The target was a ParA family protein from Campylobacter.

Target sequence: MVITVTTEKGGSGKSTIAINIAFALKEKQPKAKILLIDCDPQGSINTFDKIRKMDTNLPKIYDLVKDYKLYKENVSIEKAKEIYDYIIFDSGGRATNEMRDTILVSDLAVIPTCPKSELDFDAFGRMMVFFEVTKKLAETIQDMEGINLDKNGKLKTKALAVMSMATSNPLMVKTKTIPYRDNIRKIYTDNTNDIILANNIICERAAFANSISEGKSVVEYVNENHPAYKEIMELTKEILNYKE

Starting minibinder sequence: HFHKRASFYKFFFKFLKKISNGDPVDEEELKEFIRDFRRYAKDFNFDDDEKEIVKSLIRLLKKFVRR

Predicted structure:
Amino acid sequence: MVITVTTEKGGSGKSTIAINIAFALKEKQPKAKILLIDCDPQGSINTFDKIRKMDTNLPKIYDLVKDYKLYKENVSIEKAKEIYDYIIFDSGGRATNEMRDTILVSDLAVIPTCPKSELDFDAFGRMMVFFEVTKKLAETIQDMEGINLDKNGKLKTKALAVMSMATSNPLMVKTKTIPYRDNIRKIYTDNTNDIILANNIICERAAFANSISEGKSVVEYVNENHPAYKEIMELTKEILNYKE
Amino acid sequence: HFHKRASFYKFFFKFLKKISNGDPVDEEELKEFIRDFRRYAKDFNFDDDEKEIVKSLIRLLKKFVRR
């Protein structure tokens, strides 16, 4: 299964989600082989990996491809799919070509969106337009290695929008988070079969930042009763619904 | 301006879905869309990142005029 976690706006929790999905998949499937590919110019997955490798007692969970641009020329996505059960791209920022290319080869594009501001909603709208343009571009680049086309030459990739960095404050949920969700549904997801809004919301929690700072996932950092653990595990369950 | 910007991307999303669904779009409809998109981008004082996205979208859309 090939997944890209992608958004152009920084500070959305994109890399935190990509890392935690990988660890949640390994928790659900201990024998799974997982490849993380860092396509973000900020190198957040690279930084996480460096921190994790400082603790030699931690188990190996994933293989890492640094600097996707270099490894794209040397790594076949089709060959990687023969080795790995899950391939997870972390793509975004100003790396528009990497965002486009990873959508084209993925089964699922996980698109984080923070339900807090007008700027967040505008950025989500830009990502929805970008996804639609990428779908149209797929019709012209049919010969790309690993391009995810159906039998009619249409892009099969689905987008899963995930509200992330959400407040857990009940008043703010009612006054900001729910209206944001309802607007996404009304404008973007209720009118399409290939853009879905995830039922699970990833809240803004200290456990995500603290675990990443120690080179860990929340799956390792907290117990199964913690809200952060439950949110990541349920989101990962939703993601697995798109596995063929 | 928040509601205007949300309506802006909503409008362009709906147009792109029309193209993606294979609904007919002639050259005049595309020219009108491009003109309106540029005007709204100017009126909303789009930043450099938003302008680059707009330029990329216009370039790609011109390739699909014959659909």

Every structure and every effect on binding described here was predicted by computation, not measured.

Trial 1 changed S to N at position 20, in the binder's first helix. The starting design, the first incumbent, had no reliable placement on the target, so the serine had no contacts to describe. By prediction, the variant should bind more tightly than the incumbent. Binder N20 hydrogen-bonded to target E132, including its backbone, and rested against target K136. The longer amide side chain may have supplied an anchor that serine could not. The mutation was kept.

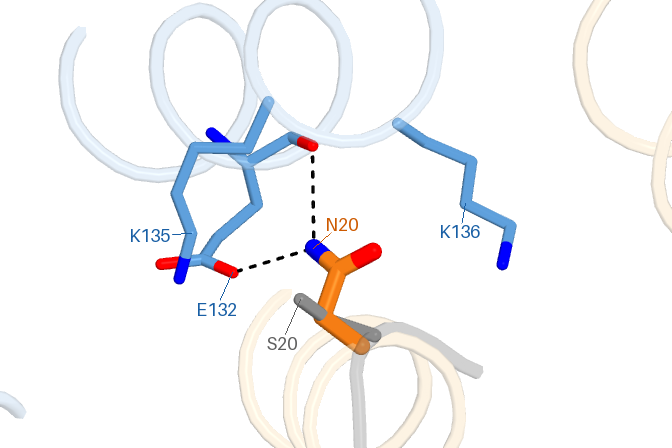
S to N at position 20, with the old side chain gray, the new one orange, and target E132, K135 and K136 blue. Dashes in these pictures mark polar contacts in a single prediction; the text goes by what most predictions agree on, which may be fewer bonds.

Trial 2 combined F to A at position 13 with K to R at position 17, both in the first helix. The phenylalanine lay against target M128, E132, Y188 and I195, while the lysine formed salt bridges with target E132 and D194. With these mutations, the binder likely ranked far below the incumbent. It could no longer be placed reliably. Removing a large ring from a mostly hydrophobic patch was a plausible cause, though this trial could not separate the two changes.

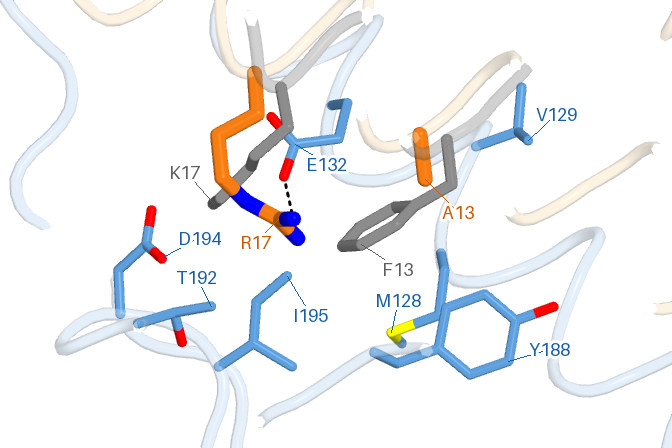
F to A at position 13 and K to R at position 17, with target M128, E132, Y188, D194 and I195.

Trial 3 changed Y to N at position 9 and K to A at position 10, earlier in the same helix. The tyrosine covered target D122, G125, R126 and V129, and the lysine touched target I187. Predicted affinity increased relative to the incumbent. Binder N9 stayed against target G125 and R126 and added hydrogen bonds to target D122 and its backbone, while binder A10 only grazed target I187 and Y188. Better polar pairing, reduced bulk or both may have helped. The two mutations were carried forward.

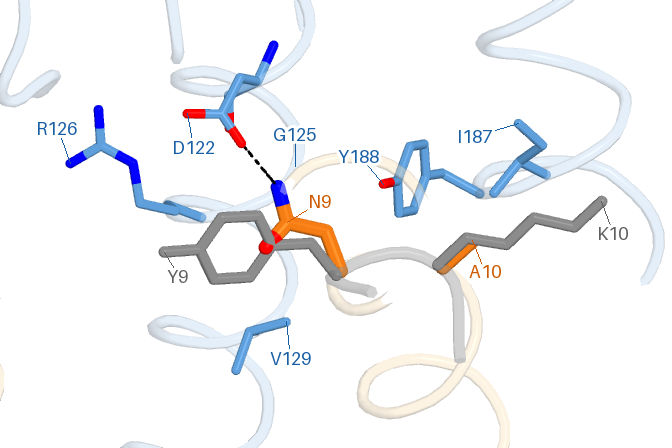
Y to N at position 9 and K to A at position 10, with target D122, G125, R126, I187 and Y188.

Trial 4 changed L to E at position 16, where the first-helix leucine leaned on target E132. In a word, the prediction was worse, and by a wide margin. No dependable bound arrangement remained. A carboxylate beside target E132 would probably be repelled, and it also gave up the leucine's nonpolar fit. Leucine stayed.

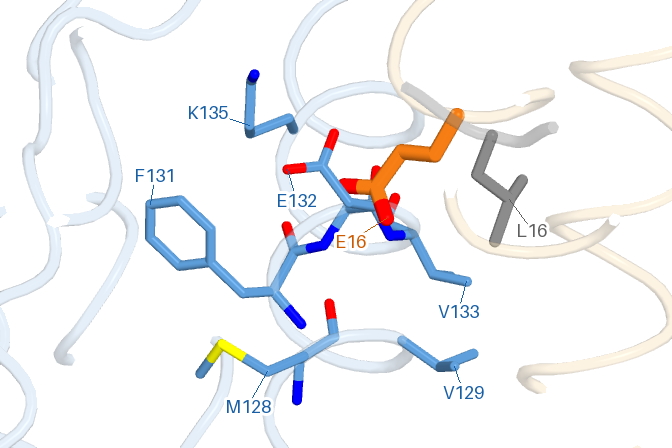
L to E at position 16, overlaid on the earlier design's pose, with target M128, V129, E132, V133 and K135.

Trial 5 changed L to F at position 60, where the third-helix leucine touched target K136 and T140. Once the mutation was introduced, the design became a tighter binder in the model. The new ring had no persistent target contact, but the binder shifted. Its Y40 gained contact with target V129, and its F44 with target R126 and V129. Binder E50 moved away from the like-charged target E8, and some packing on target T96 and F130 was lost. The benefit seemed to be indirect, through repositioning, and this variant became the incumbent.

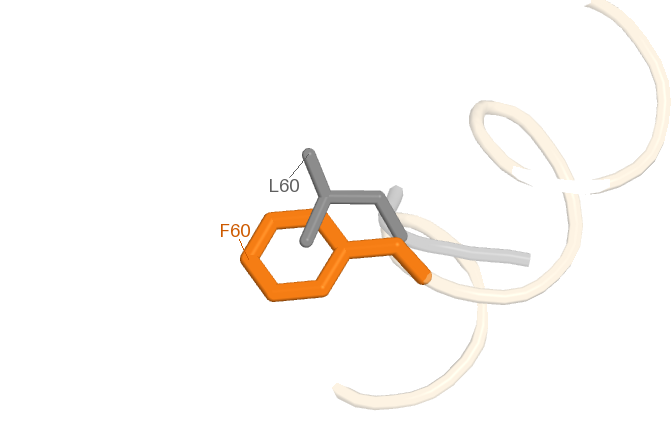
L to F at position 60, with the old binder overlaid on the new pose and no target residue near enough to draw.

Trial 6 paired K to R at position 17 with N to P at position 45. The lysine bridged target E132 and D194, and the asparagine, in a binder loop, made a backbone hydrogen bond to target T96. The variant was expected to bind less tightly than the incumbent. Arginine preserved the lysine's contacts, whereas proline lost the hydrogen bond and lay against target E8. Binder D47 also lost its salt bridge to target R100. Proline restricts the backbone and has no amide hydrogen, so it may have disturbed the loop, although the pair alone could not establish that.

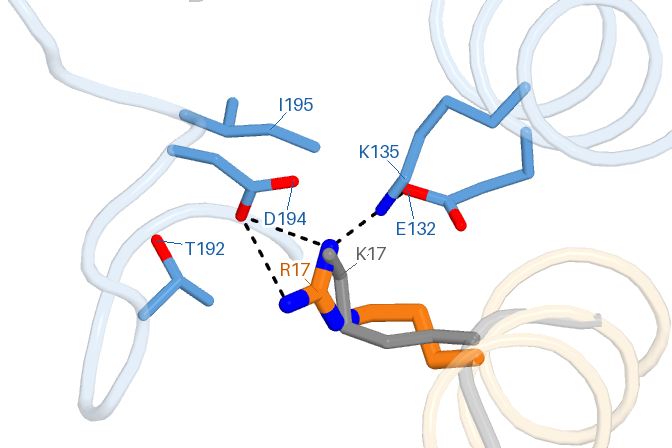
K to R at position 17, with target E132, K135, T192 and D194.

Trial 7 changed L to M at position 16, replacing the leucine that sat against target E132. With methionine, the binder likely ranked far below the incumbent. The new side chain reached target V133 and K136 as well as E132, but binder K17, N20 and F37 lost their packing on target T192, K135 and V129, respectively. Despite gains elsewhere, the longer, unbranched chain may have unsettled the fit of its neighbors.

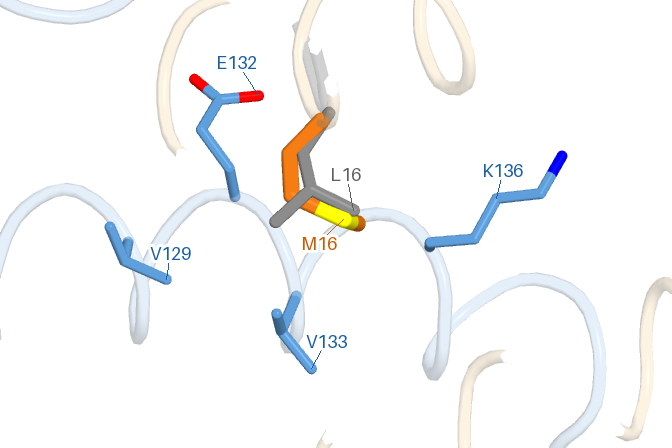
L to M at position 16, with target V129, E132, V133 and K136.

Trial 8 changed A to Y at position 10, where alanine just brushed target I187 and Y188. Computed affinity decreased against the incumbent. The tyrosine settled on target I187, but the salt bridge from binder D47 to target R100 disappeared. Extra bulk here may have cost more at the distant loop than it earned locally.

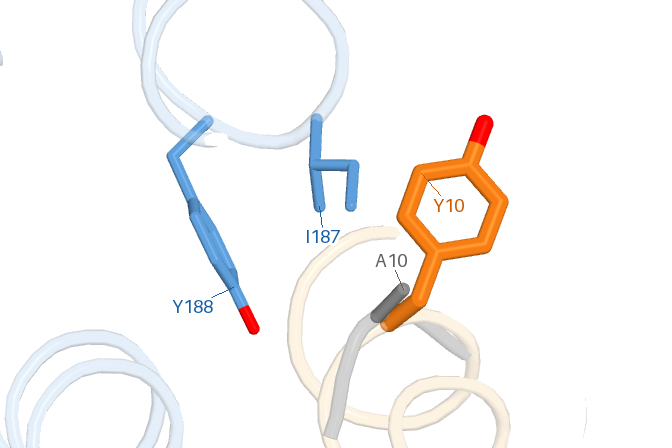
A to Y at position 10, with target I187 and Y188.

Trial 9 changed I to L at position 53, where the third-helix isoleucine contacted target L137 and T140. The one-word summary of the prediction was worse. The binder shifted, putting the leucine against target R100, F130, V133 and L137. Binder F44 and F46 lost contact with target V129 and F130, respectively, and binder D47 lost its bridge to target R100. Moving the side chain's branch point apparently favored a placement that served these residues less well. The incumbent stood.

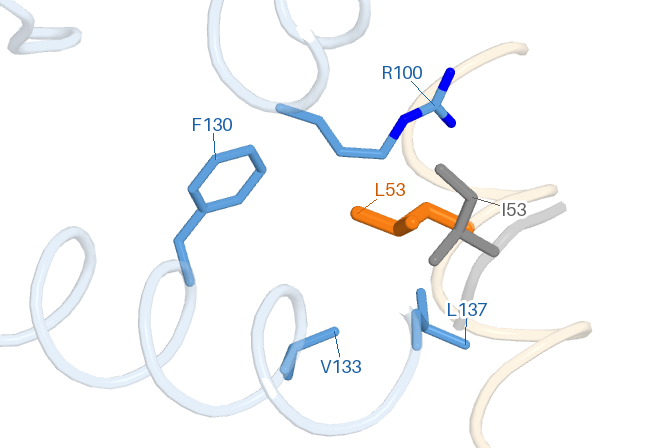
I to L at position 53, with the old binder overlaid on the new pose and target R100, F130, V133 and L137.

Trial 10 combined F to A at position 13 with F to T at position 46. The first ring contacted target M128, E132, Y188 and I195, and the second, in the binder loop, contacted target F130 and V133. Once both were replaced, the design became a much weaker predicted binder. Alanine touched target M128, V129 and Y188 but missed E132 and I195, and threonine made no lasting contact. Lost hydrophobic coverage probably mattered, though each site's share was unresolved.

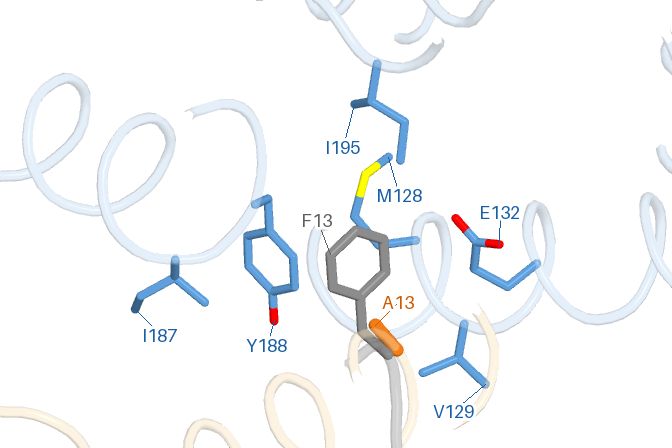
F to A at position 13, with target M128, V129, E132, Y188 and I195.

Trial 11 joined F to A at position 13 with I to L at position 53. The old residues occupied the target's M128 and Y188 patch and its L137 and T140 surface, respectively. By prediction, this variant should bind far less tightly than the incumbent. It had no trustworthy placement. Every variant with alanine at position 13 had now fared much worse, which suggested a need for the ring without isolating it.

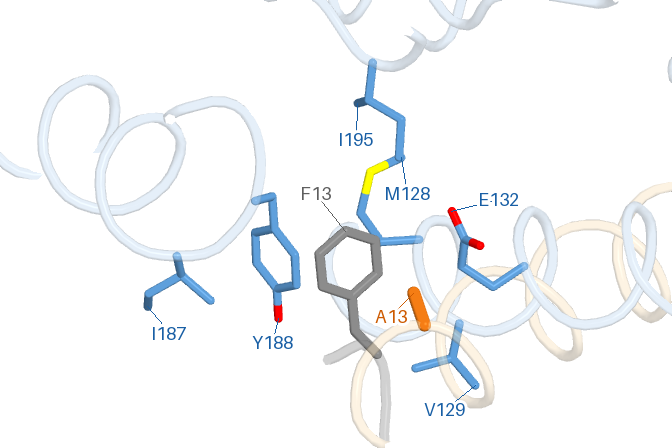
F to A at position 13, overlaid on the earlier design's pose, with target M128, E132, Y188 and I195.

Trial 12 changed F to M at position 12, where the first-helix ring rested on target V129. With this mutation, the binder likely ranked below the incumbent. Methionine still touched that valine, but binder F37 and F44 no longer did, and binder D47 lost its bridge to target R100. The rigid ring may have helped organize the aromatic side chains around the valine.

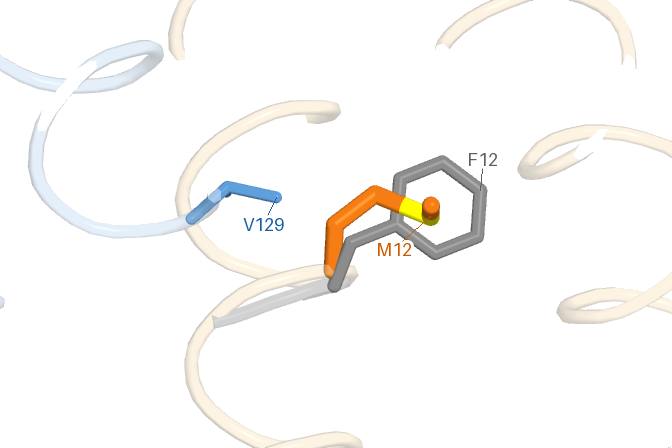
F to M at position 12, with target V129.

Trial 13 combined K to P at position 4 with L to M at position 16. The lysine, in a loop near the binder's N terminus, had no stable target contact, and the leucine touched target E132. Modelled affinity fell sharply relative to the incumbent. Proline made no stable contact either, while methionine touched target E132 and V133. Binder K17, N20 and F37 lost the same packing as in trial 7, so methionine was probably enough to explain the drop.

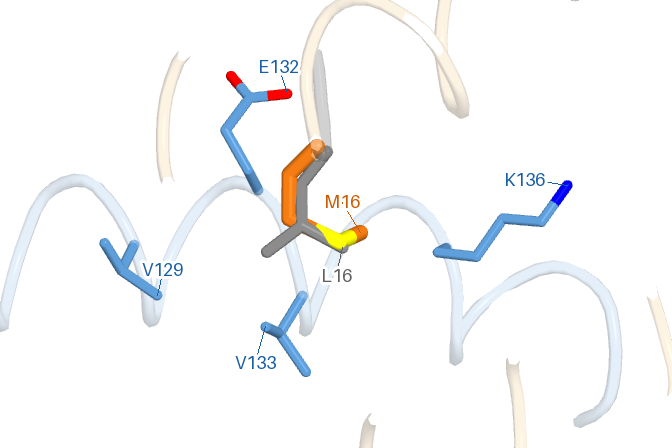
L to M at position 16, with target V129, E132, V133 and K136.

Trial 14 changed L to F at position 16 and K to L at position 17. Both old residues touched target E132, and the lysine formed salt bridges to it and to target D194. Summed up briefly, the prediction was much worse. Phenylalanine lay against target V133 instead, and the new leucine met target N191 and T192 with no charge to sustain the bridges. Binder F37 and F46 also lost packing. Crowding at position 16, lost charge pairing or both could have been responsible.

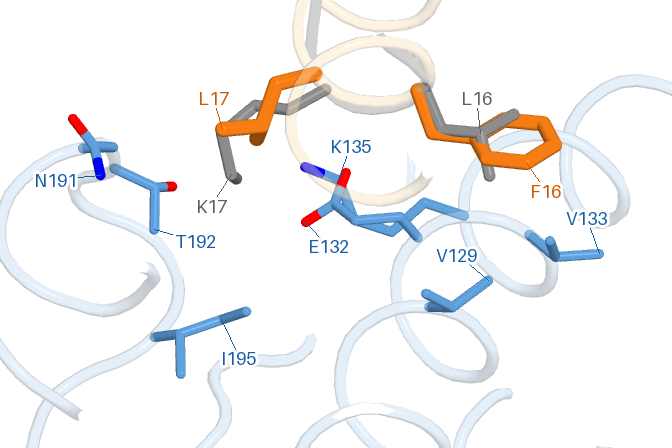
L to F at position 16 and K to L at position 17, with target E132, V133, N191 and T192.

Trial 15 changed only K to R at position 17. The lysine bridged target E132 and D194, touched target T192 and lay near the positively charged target K135. Once arginine was introduced, the predicted binding was neither tighter nor weaker. All those interactions persisted, suggesting that either long, positive side chain suited the site. This pointed to the accompanying mutations as the likely causes in trials 2 and 6, although trial 2 had used an earlier incumbent. Lysine was retained.

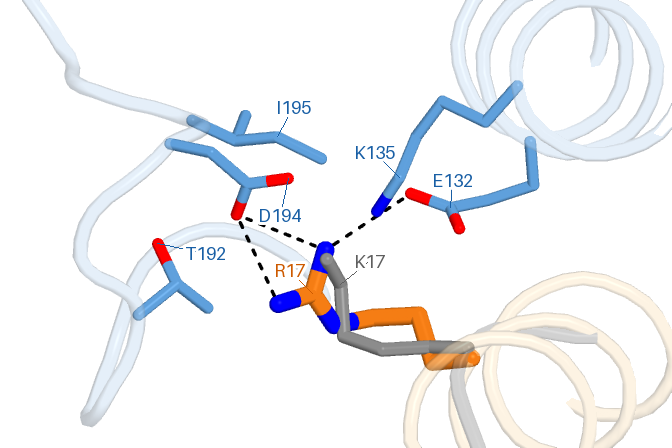
K to R at position 17, with target E132, K135, T192 and D194.

Trial 16 changed A to G at position 6, where the first-helix alanine sat against target F121. The variant was expected to bind less tightly than the incumbent. Glycine lost that contact and only skimmed target D122, while binder D47 and E50 lost interactions with target R100. The missing methyl group and glycine's poor helix-forming tendency were both plausible causes.

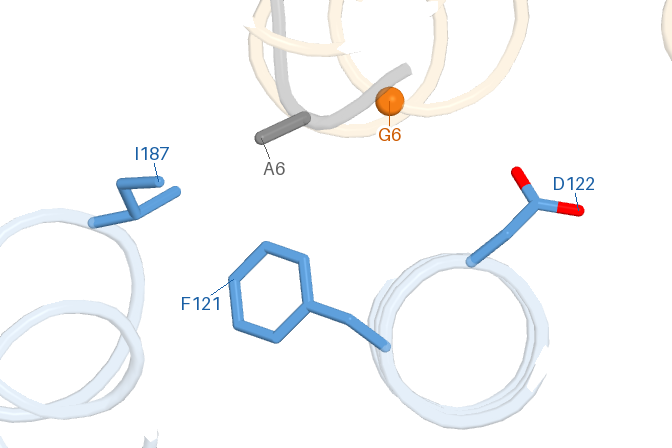
A to G at position 6, with target F121, D122 and I187.

Trial 17 combined F to I at position 15 with I to L at position 53. The first-helix phenylalanine had no sustained target contact, and the old isoleucine touched target L137 and T140. With both mutations, the binder likely ranked above the incumbent. Binder I15 had no sustained contact either, binder L53 met target K136 and L137, and binder L57 lost its contact with target K136. Since leucine at position 53 had fared worse alone, the change at position 15 apparently helped in its company, perhaps through packing within the binder. The target contacts did not explain the gain. Both mutations were kept.

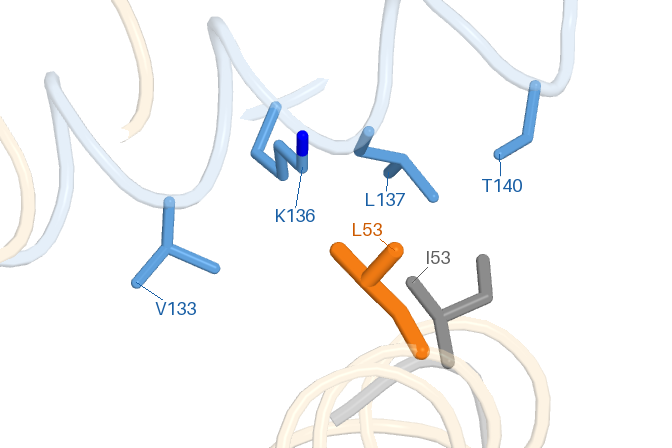
I to L at position 53, with target V133, K136, L137 and T140.

That variant was the best design overall, with a confidently modelled interface and far better predicted binding than the start. It carried S to N at position 20, Y to N at position 9, K to A at position 10, L to F at position 60, F to I at position 15 and I to L at position 53.

Final sequence: HFHKRASFNAFFFKILKKINNGDPVDEEELKEFIRDFRRYAKDFNFDDDEKELVKSLIRFLKKFVRR

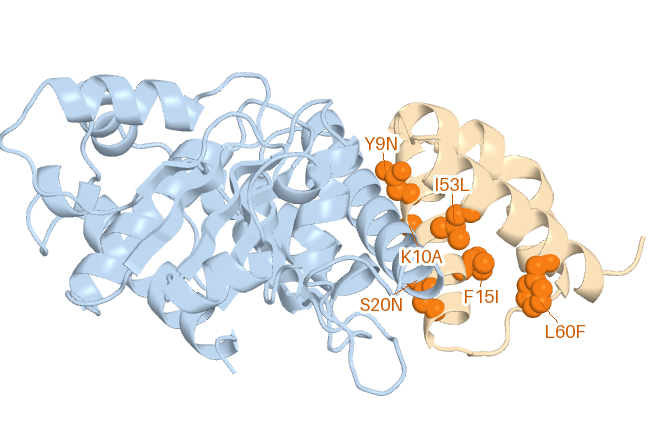
The whole final complex, with the target pale blue, the binder pale orange and side chains that differ from the start as orange spheres.

The predictions favored a first helix that mixed polar anchors with closely fitted hydrophobic side chains. Asparagines at binder positions 9 and 20 hydrogen-bonded to target D122 and E132, respectively. An aromatic ring at position 13 covered target M128, Y188 and I195, leucine at position 16 fitted against target E132, and lysine or arginine at position 17 paired with target E132 and D194. Beyond that helix, binder Y40, F44 and F46 covered the target's V129, F130 and V133 patch, and binder N45 made a backbone hydrogen bond to target T96. Salt bridges joined binder R5 to target D122 and binder D47 and E50 to target R100, though those binder residues were never varied. Phenylalanine was favored at position 60 despite having no lasting target contact, and leucine at position 53 only alongside isoleucine at position 15.

The predictions disfavored glutamate or methionine at position 16, glycine at position 6, tyrosine at position 10 and methionine at position 12. On the less direct evidence of paired mutations, they also argued against removing the rings at positions 13 and 46, putting proline at position 45, and combining a ring at position 16 with an uncharged residue at position 17.